# Fitting a minibinder to a periplasmic binding protein

The target is a substrate-binding periplasmic protein from Chromobacteriaceae, possibly a single domain of it. The binder is a 65-residue miniprotein. All structures and binding effects here are computer predictions and may be mistaken.

Target sequence: MLARKRIEPMVESGRIHIVCNANPEWYGNATGLLWSHELYPQVERAISLHDLPDIHKAEELEGKRIGTIFGYNYPTLERLWASGRSSRVEEAKQELLLKSLQKQLTNVAINSELEFARWARNHPHDARDFKLHPLVVTSMPTMCAVSPHAPLSLARLNQAIDALHRRGTLQAILKRYQWQAR

Starting binder: MYEDEDNAEVVLEILLMVAEEAVELAKKSGDPDLPFFERLLKALRRKAEKGGFAIELDEEELDEQ

Structure prediction before any mutation:
């Protein structure tokens, strides 16, 4: 979050040519930048200890203590904690989010499926305690933000992205990084 | 240390493939933006060799070429 605030004016001014893993909804002056086609979606999922029954719908989070990363927005869940039907526990970073779940201070955490997959690859013993629920809390496209001053053709960038989509290359890459639940 | 490092590996691999494709497309068309995409590809390969890529914060290296 803080890095994005520092990067936004640098892309706008042309000090940085291109920033990927971005979405115009996250930028204050998105219309002042050029935007590539989507690279991949950032998908946020519900995660719990293994013994919790599968959660398919946001309503099934009623009564839960829900861990989230500080500063992230989850519109589909706002009604639950604003009404007091569920509680939100914010954590500064992923490690703390998952530790709270292990300690049962929370019983559900919301996290990126790709970020969780990376954590799980680096912590295979601890990963056995968790499961990823069917519920998708958010799915936001990510793309590249390109400075209007950059010496590149957005059309060329998009042509390359589109070619990789058509060949299934991007989808195959994403599949390799997804967590294979046990 | 950036929060966005969590997806750095997947984003780096995707960007490497995009840059390689953009270079090939620019070569076939004789496009004047070929040198930019070649510099991008070189920078991304250098990042991959060093074991990490914080895309939002390391794009400034593309300006050095």
């Amino acid at each position: 979050m803080l890095a994005r605030k520092r990067i936004e004016p640098m892309v706008e001014s042309g000090r940085i040519h291109i920033v990927c893993n971005a979405n115009p909804e996250w930028y204050g002056n998105a219309t002042g930048l050029l935007w590539s086609h989507e690279l991949y979606p950032q998908v946020e999922r519900a995660i719990s200890l293994h013994d919790l029954p599968d959660i398919h719908k946001a309503e099934e989070l009623e009564g839960k203590r829900i861990g989230t990363i500080f500063g992230y927005n989850y519109p589909t869940l706002e009604r639950l904690w604003a009404s007091g039907r569920s509680s939100r526990v914010e954590e500064a970073k992923q490690e703390l989010l998952l530790k709270s779940l292990q300690k049962q201070l929370t019983n559900v955490a919301i996290n990126s499926e790709l970020e969780f997959a990376r954590w799980a690859r680096n912590h295979p013993h601890d990963a056995r305690d968790f499961k990823l629920h069917p519920l998708v809390v958010t799915s936001m496209p990510t793309m590249c933000a390109v400075s209007p001053h950059a010496p590149l053709s957005l059309a060329r960038l998009n042509q390359a992205i589109d070619a990789l989509h058509r060949r299934g290359t991007l989808q195959a890459i994403l599949k390799r990084y997804q967590w294979q639940a046990r | 240390m950036y929060e966005d490092e969590d997806n750095a590996e997947v984003v780096l691999e995707i960007l490497l493939m995009v840059a390689e494709e953009a270079v090939e497309l620019a070569k076939k068309s004789g496009d004047p933006d070929l040198p930019f995409f070649e510099r991008l590809l070189k920078a991304l390969r250098r990042k991959a060799e060093k074991g990490g890529f914080a895309i939002e914060l390391d794009e400034e290296e593309l300006d050095e070429q």

The target's site has a hydrophobic center, including Tyr40, Ile161, Leu164, Leu170 and Ile173, bordered by Arg118, Arg156, Arg167 and Arg176. The binder lays its long first helix across it. Its second helix sits by the target's Pro151–Ser153 loop, and a short strand runs near the target's His17–Cys20 strand.

Every replacement is in the binder. Each mutant is compared with the reference, the best design so far.

## The long helix

Is the combination of Glu21 to Ile, Leu25 to Glu, Leu62 to Tyr and Asp63 to Ala expected to enhance or reduce affinity?

Prediction: Reduce it. In the long helix, Ile21 still reaches the target's Arg167 but cannot form glutamate's salt bridge, and Glu25 loses leucine's contact with the target's Gln159 and Ala160. Neither new tail residue holds the target, and the pose shifts. The starting design remains the reference.

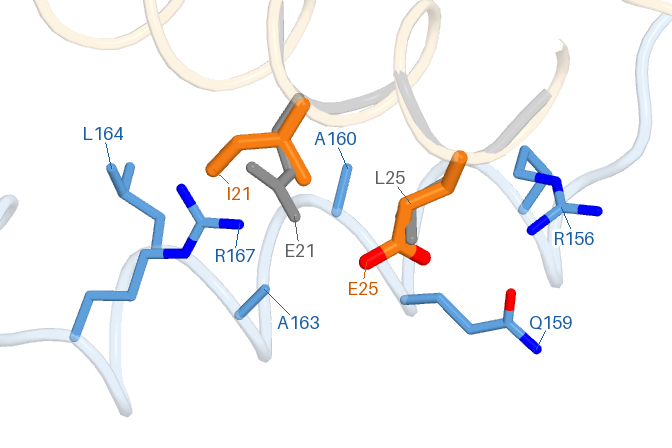
Glu21 to Ile and Leu25 to Glu near the target's Arg156, Ala160 and Arg167, with old side chains gray, new ones orange and target residues blue. Each close-up shows one of several predicted models, with close polar atoms joined by dashes; the text follows the consensus of the predictions, so the two can differ.

How does a mutant with Glu13 to Val and Leu57 to Ile fare against the reference?

Prediction: It fares worse. Val13 still rests against the target's Ile173 and Tyr177, but loses the salt bridge to Arg176 and the hydrogen bond to Tyr177. That probably outweighs the backbone hydrogen bond that Ile57, in the strand, gains with the target's His17.

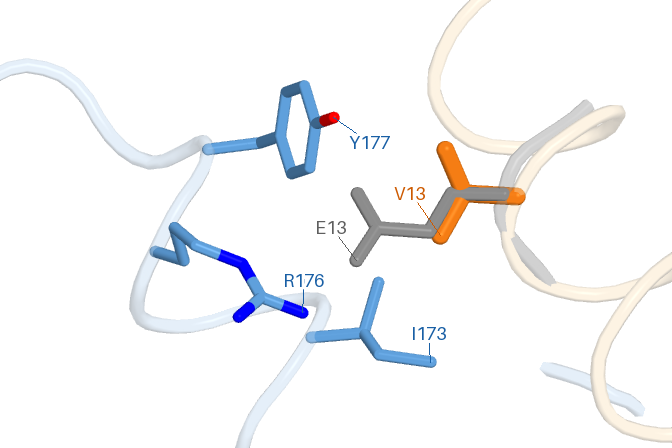
Glu13 to Val beside the target's Ile173, Arg176 and Tyr177.

In which direction do Glu13 to Asp and Ala26 to Ser shift affinity?

Prediction: Neither; affinity is likely unchanged. The shorter Asp13 lets go of the target's Ile173 but keeps both polar bonds, suggesting that the carboxylate matters more than length. Ser26, like alanine, only grazes the target's Arg156. The reference stays.

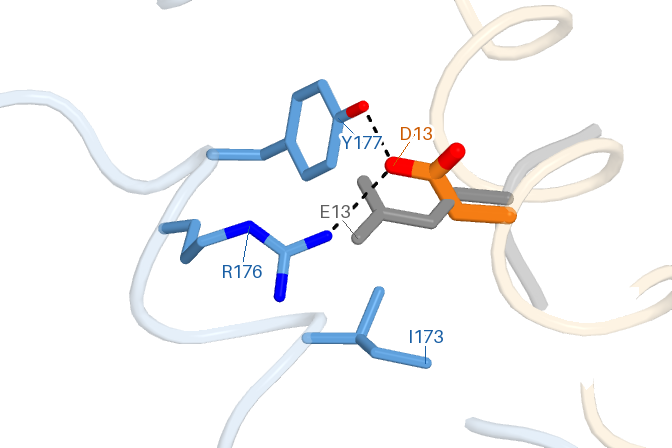
Glu13 to Asp beside the target's Ile173, Arg176 and Tyr177.

## The second helix and the tail

Does the mutant with Asp33 to Glu and Phe36 to Glu enhance binding?

Prediction: Yes, and it becomes the reference. In the second helix, Glu33 trades a salt bridge with the target's Arg156 for a hydrogen bond to Ser153. Glu36 keeps contact with the target's Pro151 but not Leu152, while the binder's Leu25 gains contact with Arg156. Polar side chains may suit this loop, though neither replacement can be credited alone.

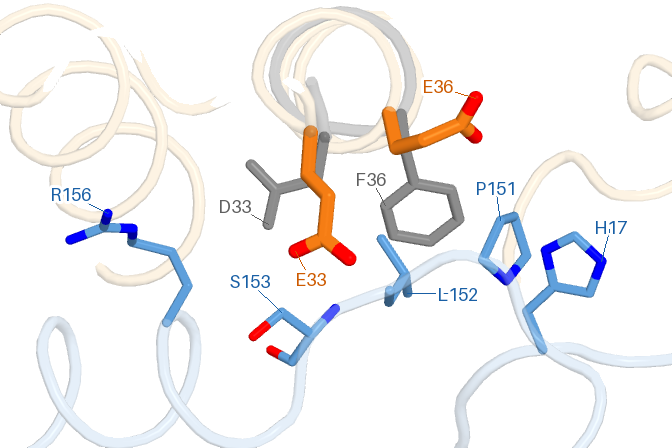
Asp33 to Glu and Phe36 to Glu by the target's Pro151, Leu152, Ser153 and Arg156.

Would Leu15 to Phe and Glu60 to Leu be worth keeping for binding?

Prediction: Not especially; binding hardly changes. Phe15 adds the target's Ile18 to its contact with Cys20, and Leu60 in the tail helix reaches the target's His17 and Pro151. Perhaps offsetting this, the binder's Val11 loses the target's Tyr40. Neither replacement is kept.

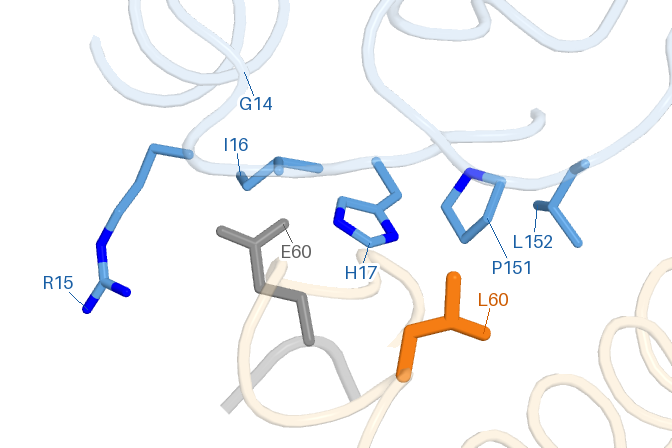
Glu60 to Leu near the target's Arg15, His17 and Pro151.

## The ends of the long helix and the N-terminus

Would Glu9 to Arg, Glu13 to Asp, Leu25 to Ile and Phe37 to Gln tighten or loosen the grip?

Prediction: Loosen it greatly. Arg9 reverses a charge that paired with the target's Arg118 and Arg121. Ile25 retains only the target's Gln159, and Gln37 gives up the ring's packing against the target's Leu152, Ser153 and Arg156. Asp13 keeps its polar bonds and was tolerated earlier, so the other replacements are likelier causes.

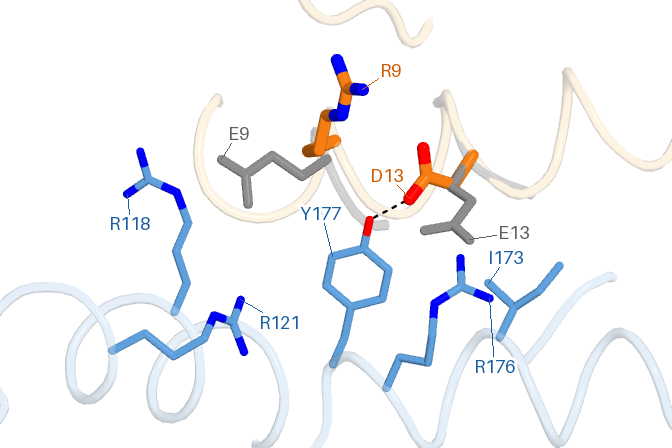
Glu13 to Asp and Glu9 to Arg near the target's Arg118, Arg121, Arg176 and Tyr177.

Are Tyr2 to Asp and Asn7 to Ala expected to enhance or reduce affinity?

Prediction: Reduce it. Tyr2, in the opening loop, nestles against the target's Met1, Arg4, Trp26 and Tyr72, whereas the small, charged Asp2 merely brushes the target's Ala92. Position 7 makes only faint contact either way, so the lost ring is the likelier explanation.

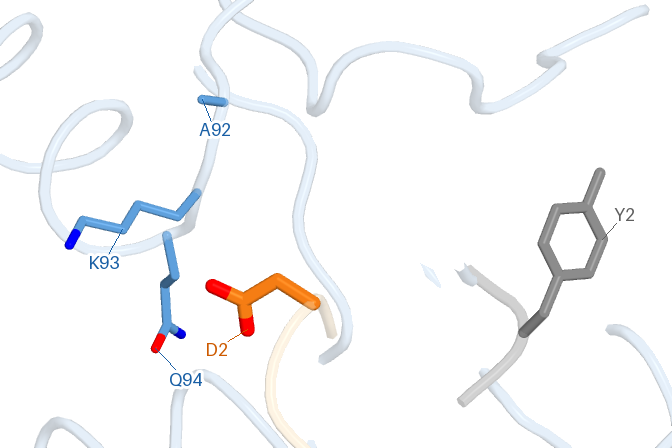
Tyr2 to Asp near the target's Ala92, Lys93 and Gln94, with the old binder laid onto the new pose.

How does a mutant with Glu13 to Tyr, Glu21 to Ile, Leu25 to Phe and Asp63 to Tyr fare?

Prediction: It fares far worse. The mutant cannot be placed on the target reliably, so its contacts are unknown. Removing the acids that paired with the target's Arg176 and Arg167 is a plausible cause.

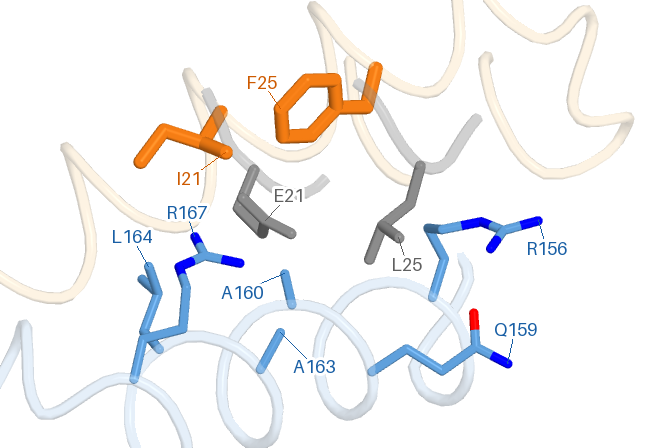
Glu21 to Ile and Leu25 to Phe near the target's Arg156, Ala160 and Arg167, with the mutant laid onto the earlier design's pose.

In which direction do Met1 to Leu, Tyr2 to Asp, Met17 to Phe and Ala26 to Gln shift affinity?

Prediction: Downward; affinity likely drops. Phe17 adds contact with the target's Thr169, while positions 1 and 26 remain marginal. Asp2 again forfeits the tyrosine's packing, and the binder's Glu33 loses its hydrogen bond to the target's Ser153. Both losses may contribute.

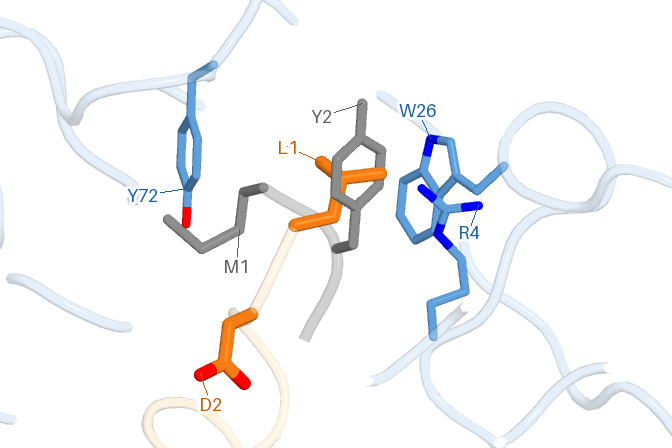
Met1 to Leu and Tyr2 to Asp near the target's Arg4, Trp26 and Tyr72, with the old binder laid onto the new pose.

Does the mutant with Asp6 to Arg and Leu25 to Val enhance binding?

Prediction: No, it reduces binding. Arg6 gains a salt bridge to the target's Glu44 and a hydrogen bond to Tyr72. At the helix's other end, the shorter Val25 loses the target's Ala160, and nearby hydrogen bonds to the target's Arg156 and Ser153 disappear. Those losses seem to dominate.

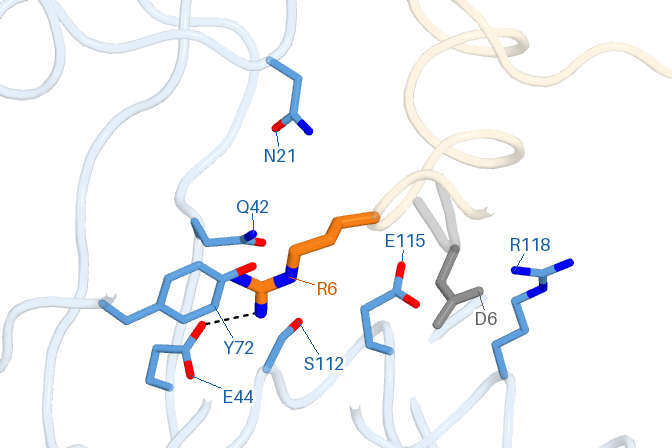
Asp6 to Arg near the target's Glu44, Tyr72 and Glu115.

Would Leu25 to Trp and Ile55 to Leu be worth keeping for binding?

Prediction: No, binding declines. Trp25 also loses the target's Ala160, so leucine's shape may matter more than bulk. Leu55, just before the strand, gains a backbone hydrogen bond with the target's Cys20, but the binder's Glu3 now lies near the like-charged Glu115 of the target.

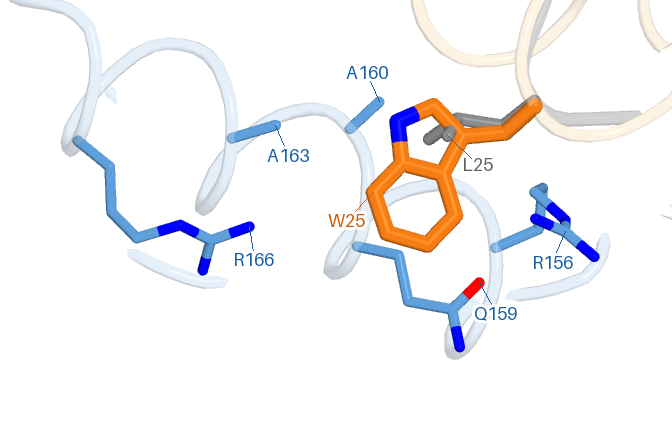
Leu25 to Trp beside the target's Arg156, Gln159 and Ala160.

Would Met1 to Asn and Asp6 to Tyr tighten or loosen the grip?

Prediction: Neither, likely. Asn1 forms hydrogen bonds to the target's Glu44 and the backbone of Asn73, while Tyr6 touches the target's Glu115 as aspartate did. Bonds at a flexible terminus may be worth little, and the reference stays.

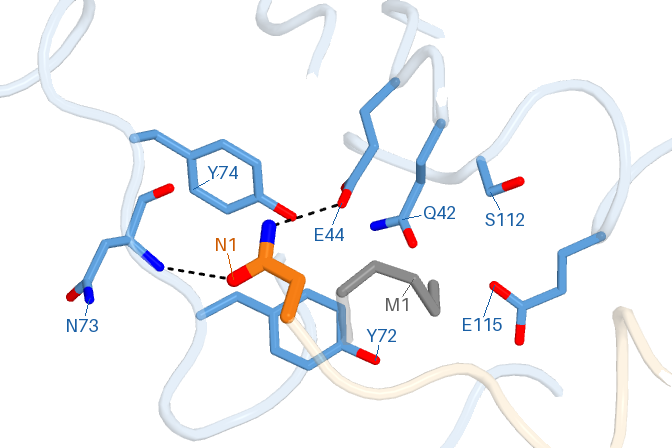
Met1 to Asn near the target's Glu44, Tyr72 and Asn73.

## The hydrophobic center and its rim

Are Ile14 to Leu, Asp58 to Ser, Glu60 to Ala and Asp63 to Asn expected to enhance or reduce affinity?

Prediction: Enhance it, making this the new reference. Leu14 keeps the target's Tyr40, Leu170 and Ile173 but releases Leu39 and Leu174. The binder's Met17 gains the target's Leu164 and Thr169, and its Phe37 gains Leu157. The other replacements remove acids that scarcely met the target. The helix may sit better, but no single replacement can be credited.

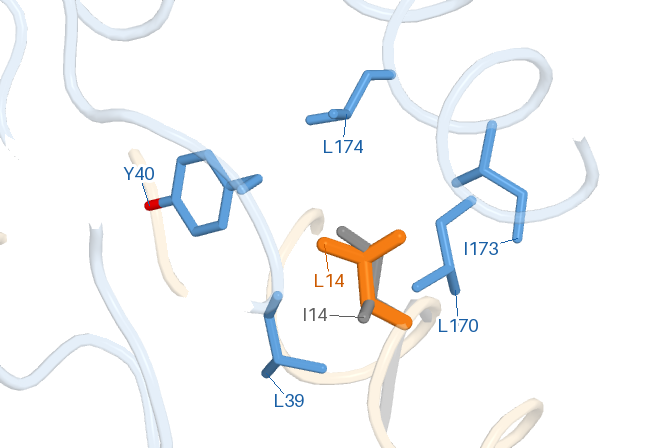
Ile14 to Leu among the target's Leu39, Tyr40, Leu170, Ile173 and Leu174.

How does a mutant with Glu3 to Asp, Val18 to Leu, Glu33 to Asp and Leu62 to Lys fare?

Prediction: It fares worse. Leu18 reaches more of the center, adding the target's Leu157 and Ala160, but the binder's Met17 loses Leu164, possibly through crowding. Asp33 now bonds to the backbone of the target's Leu152 and Ser153, Lys62 leaves the target's His17, and position 3 stays peripheral. The contacts do not single out a cause.

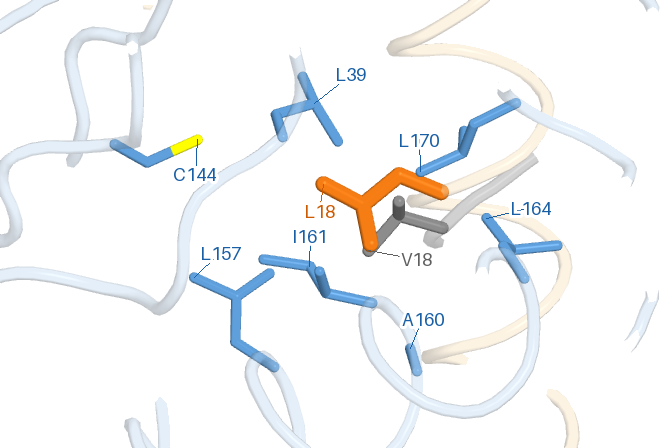
Val18 to Leu among the target's Leu157, Ala160, Ile161 and Leu164.

In which direction do Glu3 to His, Asn7 to Phe, Glu9 to Ile and Glu21 to Trp shift affinity?

Prediction: Sharply downward. Phe7 settles against the target's Asn21, Tyr40 and Leu114, and His3 makes no lasting contact. Ile9 and Trp21 still touch the target's Arg118 and Arg167, respectively, but without salt bridges. Nonpolar contact appears to be a poor substitute for charge pairing here.

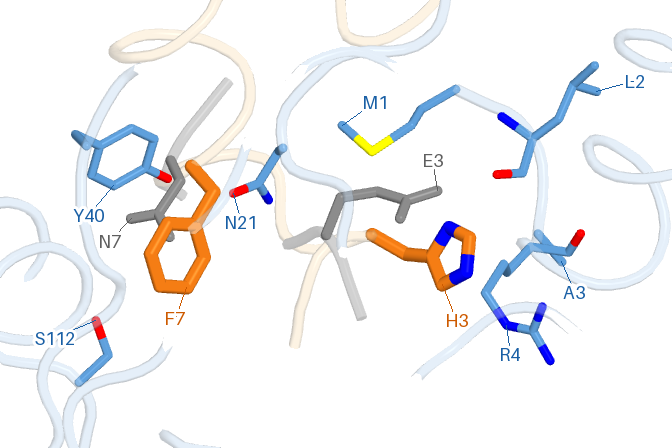
Asn7 to Phe and Glu3 to His near the target's Met1, Arg4, Asn21 and Tyr40.

Does the mutant with Met17 to Ile, Glu21 to Arg, Ala54 to Val and Leu57 to Phe enhance binding?

Prediction: No, it reduces binding. Arg21 puts a positive charge beside the target's Arg167, likely turning attraction into repulsion. Ile17 loses the target's Thr169, Phe57 loses its packing and backbone bond with the target's Ile18, and Val54 remains marginal.

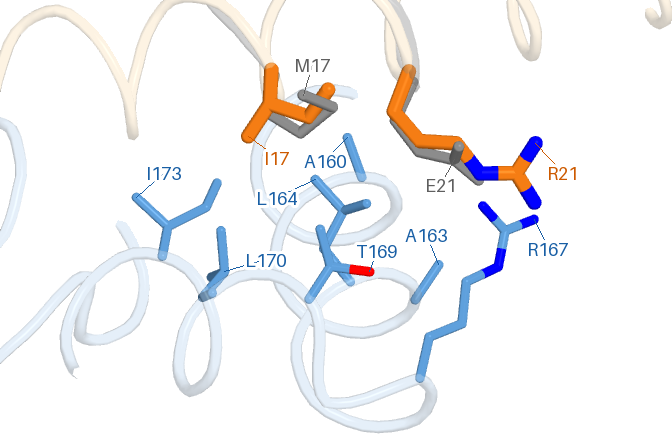
Glu21 to Arg and Met17 to Ile near the target's Leu164, Arg167, Thr169 and Ile173.

Would Glu3 to Gln, Leu15 to Val, Glu21 to Asp and Glu36 to Gln be worth keeping for binding?

Prediction: No, binding declines steeply. Asp21 keeps the salt bridge to the target's Arg167 but loses Ala163, and the binder's Met17 slips off the target's Leu164 and Thr169. Val15 and Gln36 retain their partners, and Gln3 has none. Glutamate's reach may matter, though these modest changes do not fully explain so large a drop.

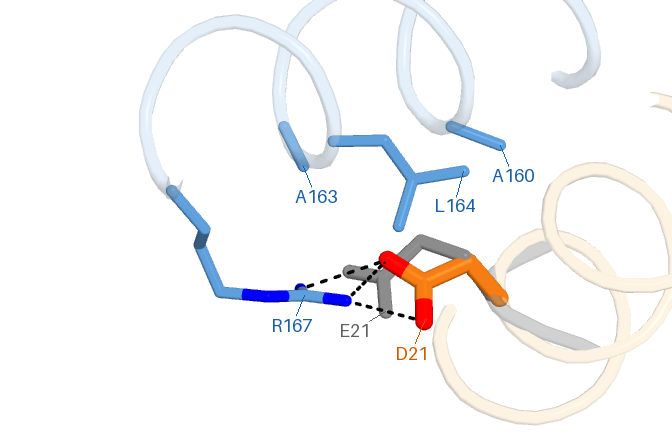
Glu21 to Asp beside the target's Ala160, Ala163, Leu164 and Arg167.

## What this target wants from a binder

The best design combines Asp33 to Glu and Phe36 to Glu with Ile14 to Leu, Asp58 to Ser, Glu60 to Ala and Asp63 to Asn. It is predicted to bind far better than the start, with a confidently modelled interface.

Final binder: MYEDEDNAEVVLELLLMVAEEAVELAKKSGDPELPEFERLLKALRRKAEKGGFAIELSEAELNEQ

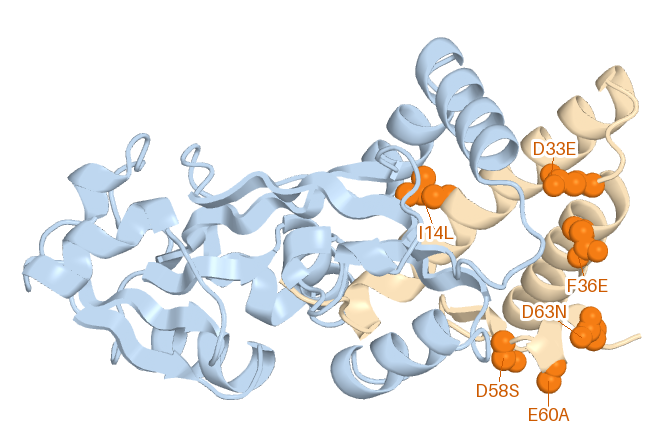
The final complex, with the target pale blue, the binder pale orange and side chains that differ from the start as orange spheres.

The predictions favor a long helix with a nonpolar face, formed by Val11, Leu14, Met17 and Val18, and acids along its edges. Binder positions 9, 13 and 21 pair with the target's Arg118, Arg176 and Arg167. Glutamate or aspartate serves at 13, while every mutant that replaces Glu21 fares worse.

They also favor leucine at binder position 25, against the target's Ala160, and tyrosine over aspartate at 2. Glu33, Glu36 and Phe37 suit the target's Pro151–Leu157 stretch, and Leu57 pairs with the target's strand.

The changes to avoid are neutralizing or reversing the three edge acids, reshaping Leu25, and adding peripheral contacts at the expense of central ones. Because replacements always came in groups, each of these preferences is an inference.